Target, glycerol dehydratase from Thermoanaerobacteraceae: MSKDEIKKPVVLIYCDTIEGTNIYLKKICEGLEEEGVPFQIQQVEKVEDSVEVLAQNASRNSNLGIGIGVLKNGDCALLQRRLPPNLPIQTLRGEKYDPNLYRNIGINAARLAKNLPLVFA

Starting binder, a nanobody: QVQLQESGGGLVQAGDSLRLSCTTSGSTFGILAVGWFRQAPGEEREFGASISWTGSTNYADSVKGRFTISRDNAKNTVYLQMNSLKAEDTAVYYCAASDNGYFRDPEYVDYWGQGTQVTVSS

Predicted starting complex, target first:
Amino acid sequence: MSKDEIKKPVVLIYCDTIEGTNIYLKKICEGLEEEGVPFQIQQVEKVEDSVEVLAQNASRNSNLGIGIGVLKNGDCALLQRRLPPNLPIQTLRGEKYDPNLYRNIGINAARLAKNLPLVFA
Amino acid sequence: QVQLQESGGGLVQAGDSLRLSCTTSGSTFGILAVGWFRQAPGEEREFGASISWTGSTNYADSVKGRFTISRDNAKNTVYLQMNSLKAEDTAVYYCAASDNGYFRDPEYVDYWGQGTQVTVSS
């Protein structure tokens, strides 16, 4: 099994730095936990592209086909494996921190995994 | 490597309370949830309770309202307060930890403690 394969079906969250994204990750994880969907967080060593590309890479490596990208500036994106990075399900810009919006990203990631309708804040 | 150390098990009477502790040590980076499973003789391990790194708690229906899970981050310790114990709570209680944030299914558990016996006599 390659290093990048996930054995268990999880929503996969990629971030550029765990410490720098902690406040965003905490809220996203609360949303996933509320909906009862397993997830994993992975720090990616080098992020040279948009948060959407980061999320796309996470979705490709997720056995559920669902990825979230989070950057230390607060930019966040939710993608499904089948969609291109110019068509994210949901994005956030880090200009204004609203914890409910980050929580909503986690809720919708879980709802995609369960094939349930999305909800927007 | 992560190590989980349980304590607090024992023999009590029905209606009594007992508090279990689970201390984590080692390379705990990436642990997203800690909790308790239990196993009665001849049965499979069943989920009891969990607390995630965000503070969210989950309980099996059979213990809801009687058991409370809590965490002391300064001591790297998770507690399970078990009140109003019943004979059917008799089991080996295993501390469990996961890199997966949410784990009601034992297949998602990454680390197990050795277990502590709780026996409730009527």
């Amino acid at each position: 099994m390659s290093k990048d394969e996930i054995k268990k079906p999880v929503v996969l969250i990629y971030c550029d730095t765990i410490e720098g994204t902690n406040i965003y990750l905490k809220k996203i994880c609360e949303g996933l936990e509320e909906e009862g969907v397993p997830f994993q967080i992975q720090q990616v060593e080098k992020v040279e592209d948009s948060v959407e590309v980061l999320a796309q890479n996470a979705s490709r490596n997720s056995n559920l086909g669902i990825g979230i990208g989070v950057l230390k500036n607060g930019d966040c994106a939710l993608l499904q494996r089948r969609l291109p990075p110019n068509l994210p399900i949901q994005t956030l810009r880090g200009e204004k921190y609203d914890p409910n919006l980050y929580r909503n990203i986690g809720i919708n990631a879980a709802r995609l995994a369960k094939n349930l309708p999305l909800v927007f804040a | 490597q992560v190590q989980l150390q349980e304590s607090g098990g024992g023999l009590v009477q029905a209606g009594d309370s007992l508090r279990l502790s689970c201390t984590t040590s080692g390379s705990t980076f990436g642990i997203l949830a800690v909790g308790w499973f239990r196993q009665a003789p001849g049965e499979e391990r069943e989920f009891g309770a969990s607390i995630s790194w965000t503070g969210s708690t989950n309980y099996a229906d059979s213990v809801k309202g009687r058991f409370t899970i809590s965490r002391d981050n300064a001591k790297n310790t998770v507690y399970l307060q078990m009140n109003s114990l019943k004979a059917e709570d008799t089991a080996v209680y295993y501390c469990a930890a996961s890199d997966n944030g949410y784990f009601r299914d034992p297949e998602y558990v990454d680390y197990w403690g050795q277990g502590t016996q709780v026996t409730v006599s009527s």

The site on the target includes a helical face (Leu25, Lys26, Cys29, Glu30, Glu33), a strand (Phe39 to Ile41) and adjoining loops (Lys8 to Val10, Gly36 to Pro38). The binder's CDR2 meets the helix, and CDR3 meets the strand and loops. Numbering is sequential along each chain, with no antibody scheme.

All structures and binding effects here are computed, so they may be mistaken. Each mutant is built on and compared with the reference, the best design so far.

## Mutant 1: T54N

Binder Thr54 packs against target Lys26 and hydrogen-bonds to Glu33. T54N is predicted to perform worse than the reference. No reliable pose emerges; asparagine may not reproduce the fit of threonine's hydroxyl and methyl.

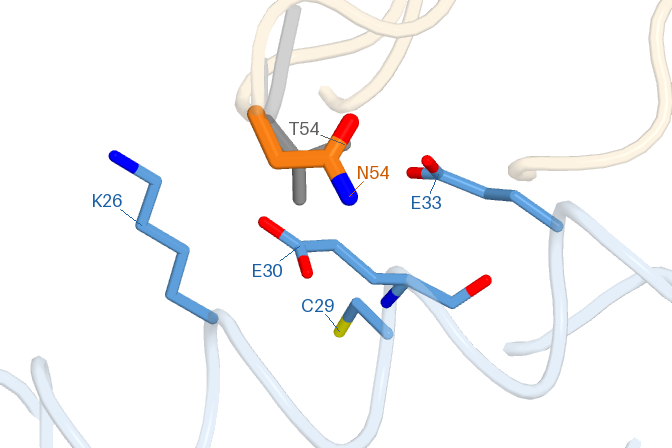
T54N laid onto the reference pose near Lys26 and Glu33, with the old side chain gray, the new one orange and target residues blue. Here and below, any dashes link polar atoms that lie close in one sampled model; some don't hold up in repeat predictions, and the text doesn't count them.

## Mutant 2: Y108V

Binder Tyr108 rests on target Lys8, Pro9 and Pro38, and hydrogen-bonds to the Pro9 backbone. Y108V is expected to weaken the complex. Its placement is uncertain, but valine lacks both the ring and the hydroxyl that suit these loops.

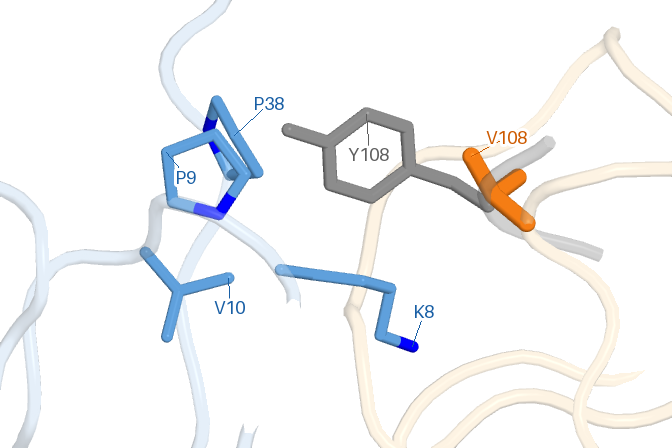
Y108V beside target Lys8, Pro9, Val10 and Pro38.

## Mutant 3: G101I

Binder Gly101 grazes target Glu33 and Phe39. With G101I made, the reference remains the better predicted binder. The mutant finds no convincing pose, perhaps because a side chain has little room here.

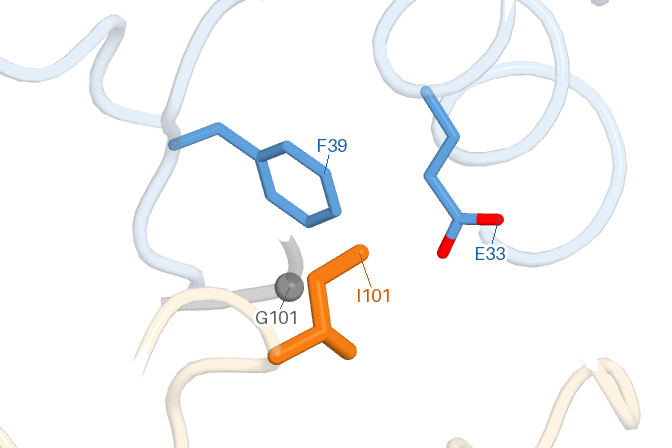
G101I beside target Glu33 and Phe39.

## Mutant 4: F103L

Binder Phe103, in CDR3, has no lasting contact with the target. The computed outcome of F103L is an improvement, and it becomes the reference. Leucine makes no steady contact either, so the contacts leave the gain unexplained.

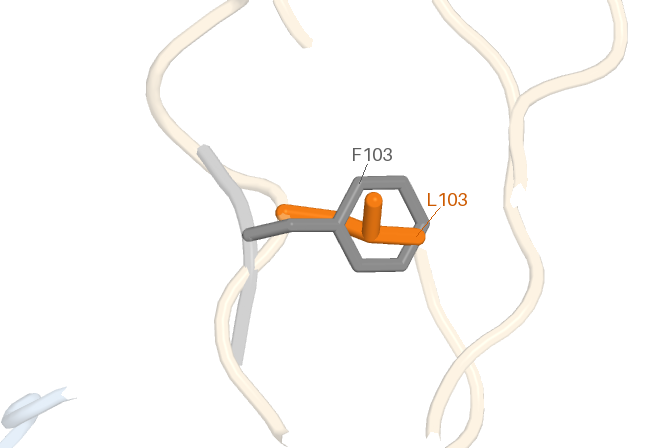
F103L, with no target residue near enough to draw.

## Mutant 5: Y108R

Binder Tyr108 still lies against target Lys8 and Pro38 and bonds to the Pro9 backbone. The predicted affinity of Y108R trails far behind the reference. No dependable pose results. Arginine probably replaces the ring poorly, and its charge may also clash with Lys8.

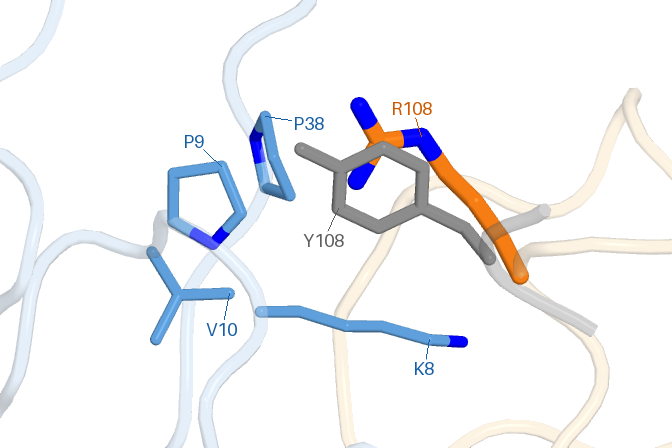
Y108R beside target Lys8, Pro9 and Pro38.

## Mutant 6: G101D

This swap puts an acid at binder Gly101, which brushes target Glu33 and Phe39. G101D performs far worse in the prediction, with no settled pose. Crowding would explain both this and isoleucine, and repulsion from Glu33 may add to it.

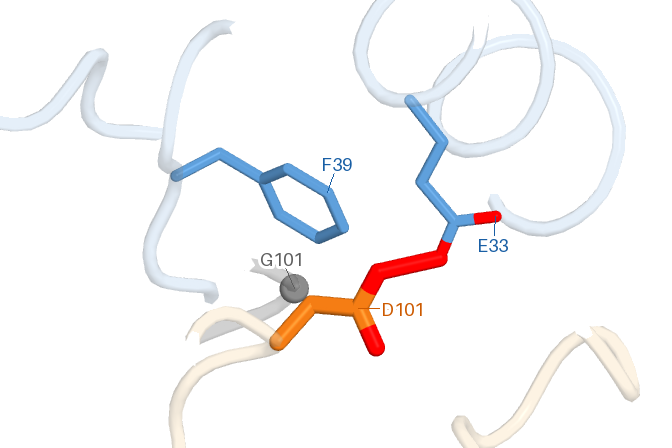
G101D beside target Glu33 and Phe39.

## Mutant 7: S52D/Y108P

Binder Ser52 hydrogen-bonds to target Glu33, while Tyr108 holds Lys8, Pro9 and Pro38. S52D/Y108P is expected to weaken the complex greatly, and its pose is unresolved. Aspartate would face another acid and proline removes the aromatic ring, but their effects cannot be separated.

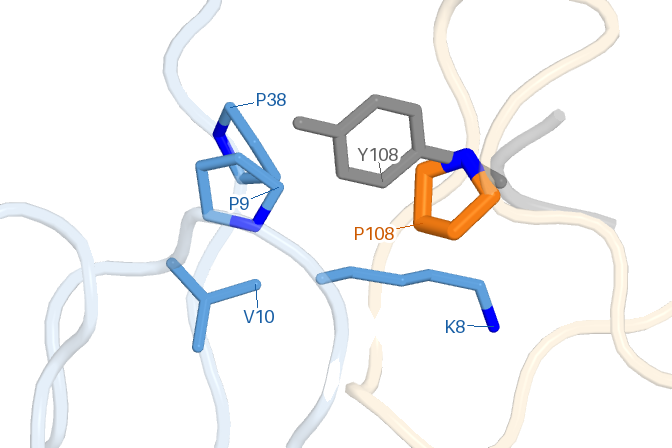
Y108P laid onto the reference pose near target Lys8, Pro9 and Pro38.

## Mutant 8: Y108T

Threonine keeps a hydroxyl where binder Tyr108 packs on target Lys8 and Pro38 and bonds to Pro9. The reference is predicted to be much the better binder. Y108T cannot be placed reliably; a hydroxyl without the ring's reach and surface seems insufficient.

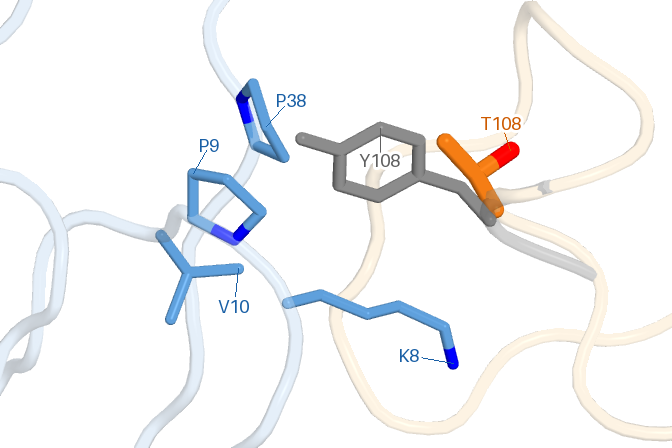
Y108T laid onto the reference pose near target Lys8, Pro9 and Pro38.

## Mutant 9: Y102A

Binder Tyr102 packs against target Gly36 and Pro38. The modelled outcome of Y102A is a loss. Alanine touches Pro38 and Phe39, and binder Gly101 gains a backbone hydrogen bond to Phe39. However, binder Trp53 loses target Lys26 and Cys29, suggesting that the ring helps seat the wider interface.

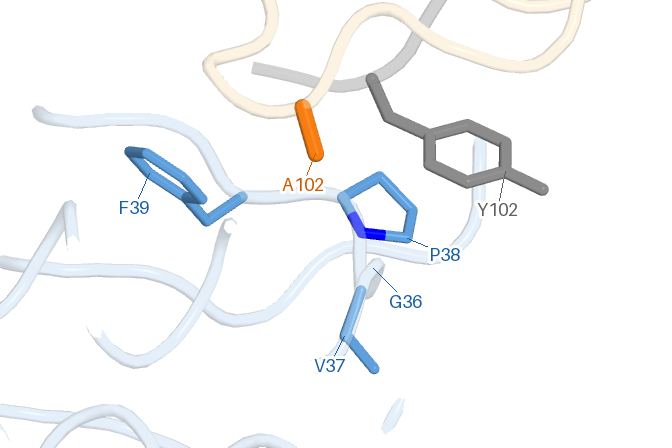
Y102A beside target Gly36, Pro38 and Phe39.

## Mutant 10: N100V

Binder Asn100 only skims target Lys8, Pro38, Phe39 and Gln40. The predicted affinity of N100V far exceeds that of the reference, which it replaces, keeping F103L.

Valine packs against target Lys8, Val10, Pro38 and Gln40. Binder Leu32 now reaches target Ile41, and Gly101 bonds backbone to backbone with Phe39. Valine likely suits this nonpolar patch, which includes the carbon stems of lysine and glutamine. Its preference for extended backbone may also help CDR3 pair with the strand.

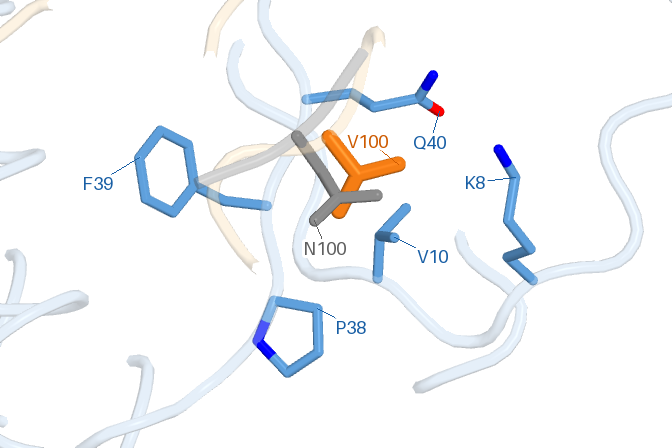
N100V among target Lys8, Val10, Pro38 and Gln40.

## Mutant 11: D99Y

Binder Asp99 lightly touches target Phe39 and Gln40. D99Y is modelled as worse than the reference. Tyrosine touches them no more closely, while binder Val100 loses its packing on Lys8 and Gln40. The bulky ring may displace its neighbour.

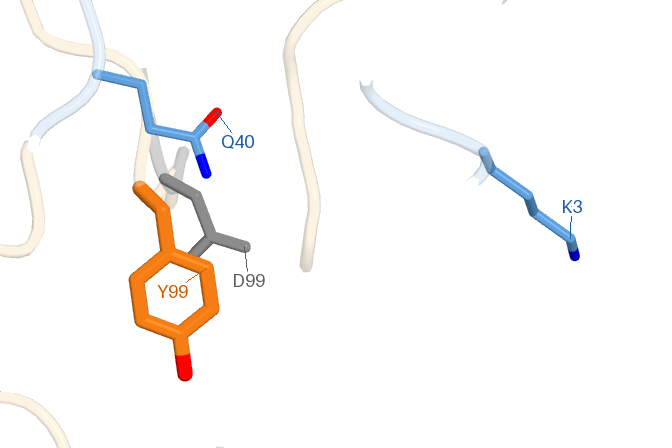
D99Y beside target Lys3 and Gln40.

## Mutant 12: Y102S

In this reference, binder Tyr102 makes only glancing contact with target Gly36 and Pro38. Y102S is expected to weaken the complex sharply. Serine hydrogen-bonds to the target Val37 backbone, and binder Leu32 gains packing on Gln40. These gains apparently cannot replace the ring, though its light contacts hardly explain so large a loss.

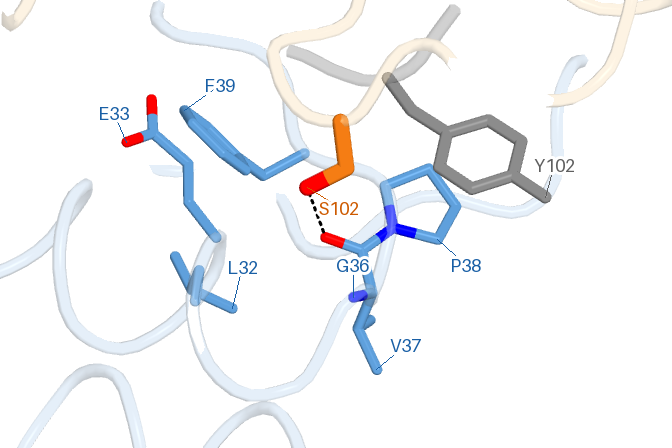
Y102S beside target Gly36, Val37 and Pro38.

## Mutant 13: F29S/S56G

Binder Phe29, in CDR1, has no steady target contact, and Ser56 hydrogen-bonds to target Glu33. F29S/S56G is predicted to outperform the reference, and both swaps are carried forward.

Ser29 also stays clear of the target, Gly56 merely grazes Glu33, and binder Leu32 gains packing on Gln40. The loops may settle better, but neither swap can be credited alone. The Ser56 hydrogen bond appears dispensable in this combination.

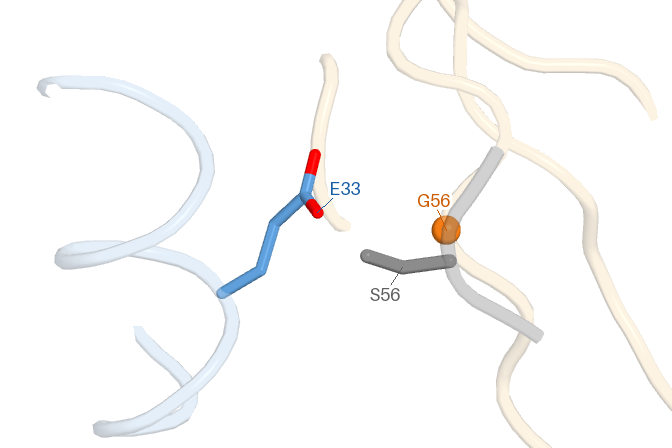
S56G beside target Glu33.

## Mutant 14: G101R

Binder Gly101 now shares a backbone hydrogen bond with target Phe39. The computed outcome of G101R is a large loss, without a trustworthy pose. Nonpolar, acidic and basic replacements have all fared worse, which points to space or backbone shape more than charge.

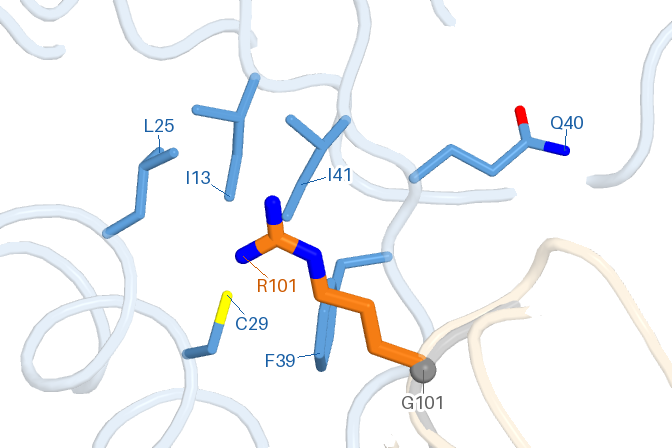
G101R laid onto the reference pose near target Leu25, Cys29, Phe39 and Ile41.

## Mutant 15: T54V/V100T

Binder Thr54 packs on target Lys26, Glu30 and Glu33 and hydrogen-bonds to Glu33. Binder Val100 covers Lys8, Val10, Pro38 and Gln40. The predicted affinity of T54V/V100T falls far short of the reference.

Val54 keeps Lys26 and Glu30 but loses Glu33, and Thr100 keeps only Gln40. Binder Leu32 loses Gln40, while Asp99 loses a salt bridge to Lys8 and a hydrogen bond to Gln40, both present in this reference. The swaps nearly preserve shape, so polarity is the likely cause, though either could dominate.

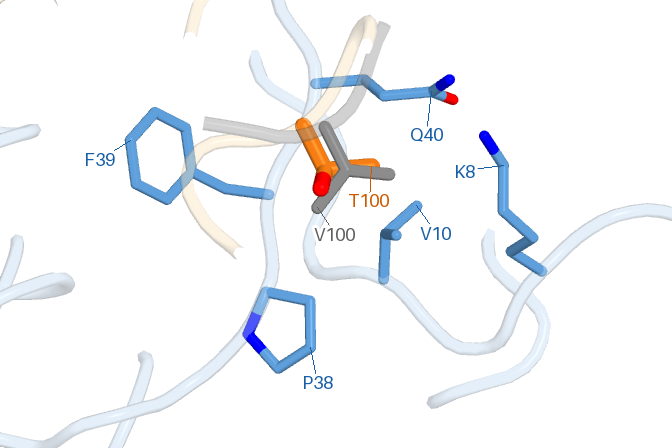
V100T among target Lys8, Val10, Pro38 and Gln40.

## Mutant 16: Y102A

Binder Tyr102 now packs against target Glu33, Gly36, Val37 and Pro38. On this background, Y102A is predicted to perform worse than the reference. Alanine touches Glu33 and Phe39, and binder Trp53 again loses target Lys26, supporting the idea that the ring steadies more than its own surroundings.

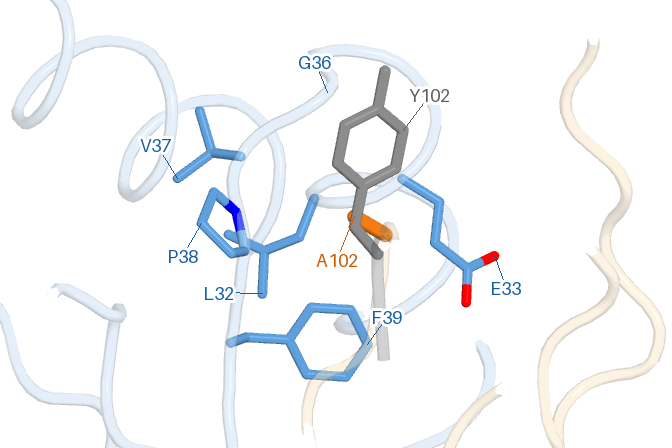
Y102A beside target Glu33, Gly36, Pro38 and Phe39.

## The final design

The best design carries F29S/S56G/N100V/F103L. It is predicted to bind far better than the starting nanobody, with a confidently modelled interface.

Final sequence: QVQLQESGGGLVQAGDSLRLSCTTSGSTSGILAVGWFRQAPGEEREFGASISWTGGTNYADSVKGRFTISRDNAKNTVYLQMNSLKAEDTAVYYCAASDVGYLRDPEYVDYWGQGTQVTVSS

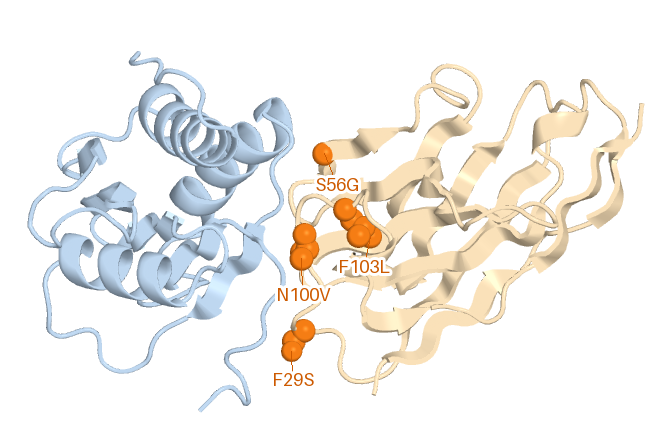
The final complex, target pale blue and binder pale orange, with changed side chains as orange spheres.

Along the target strand, the predictions favor a compact nonpolar residue at binder position 100, followed by glycine, whose backbone bonds to Phe39. They favor tyrosine at binder positions 102 and 108, covering the target loops around Pro38 and Pro9. Binder Asp99 and Asp110 pair with target Lys8, and binder Leu32 lies along Phe39 to Ile41.

On the helix, the model keeps small hydroxyl side chains at binder positions 52 and 54, bonded to target Glu33. Binder Trp53, never varied, packs on Leu25, Lys26, Cys29 and Ile41. Leucine is favored at binder position 103, and Ser29 with Gly56 as a pair, for reasons that remain unclear.

The predictions argue against bulk at binder positions 99 and 101, polar residues at 100, and replacing either tyrosine or Thr54. A new hydrogen bond does not appear to make up for a lost ring.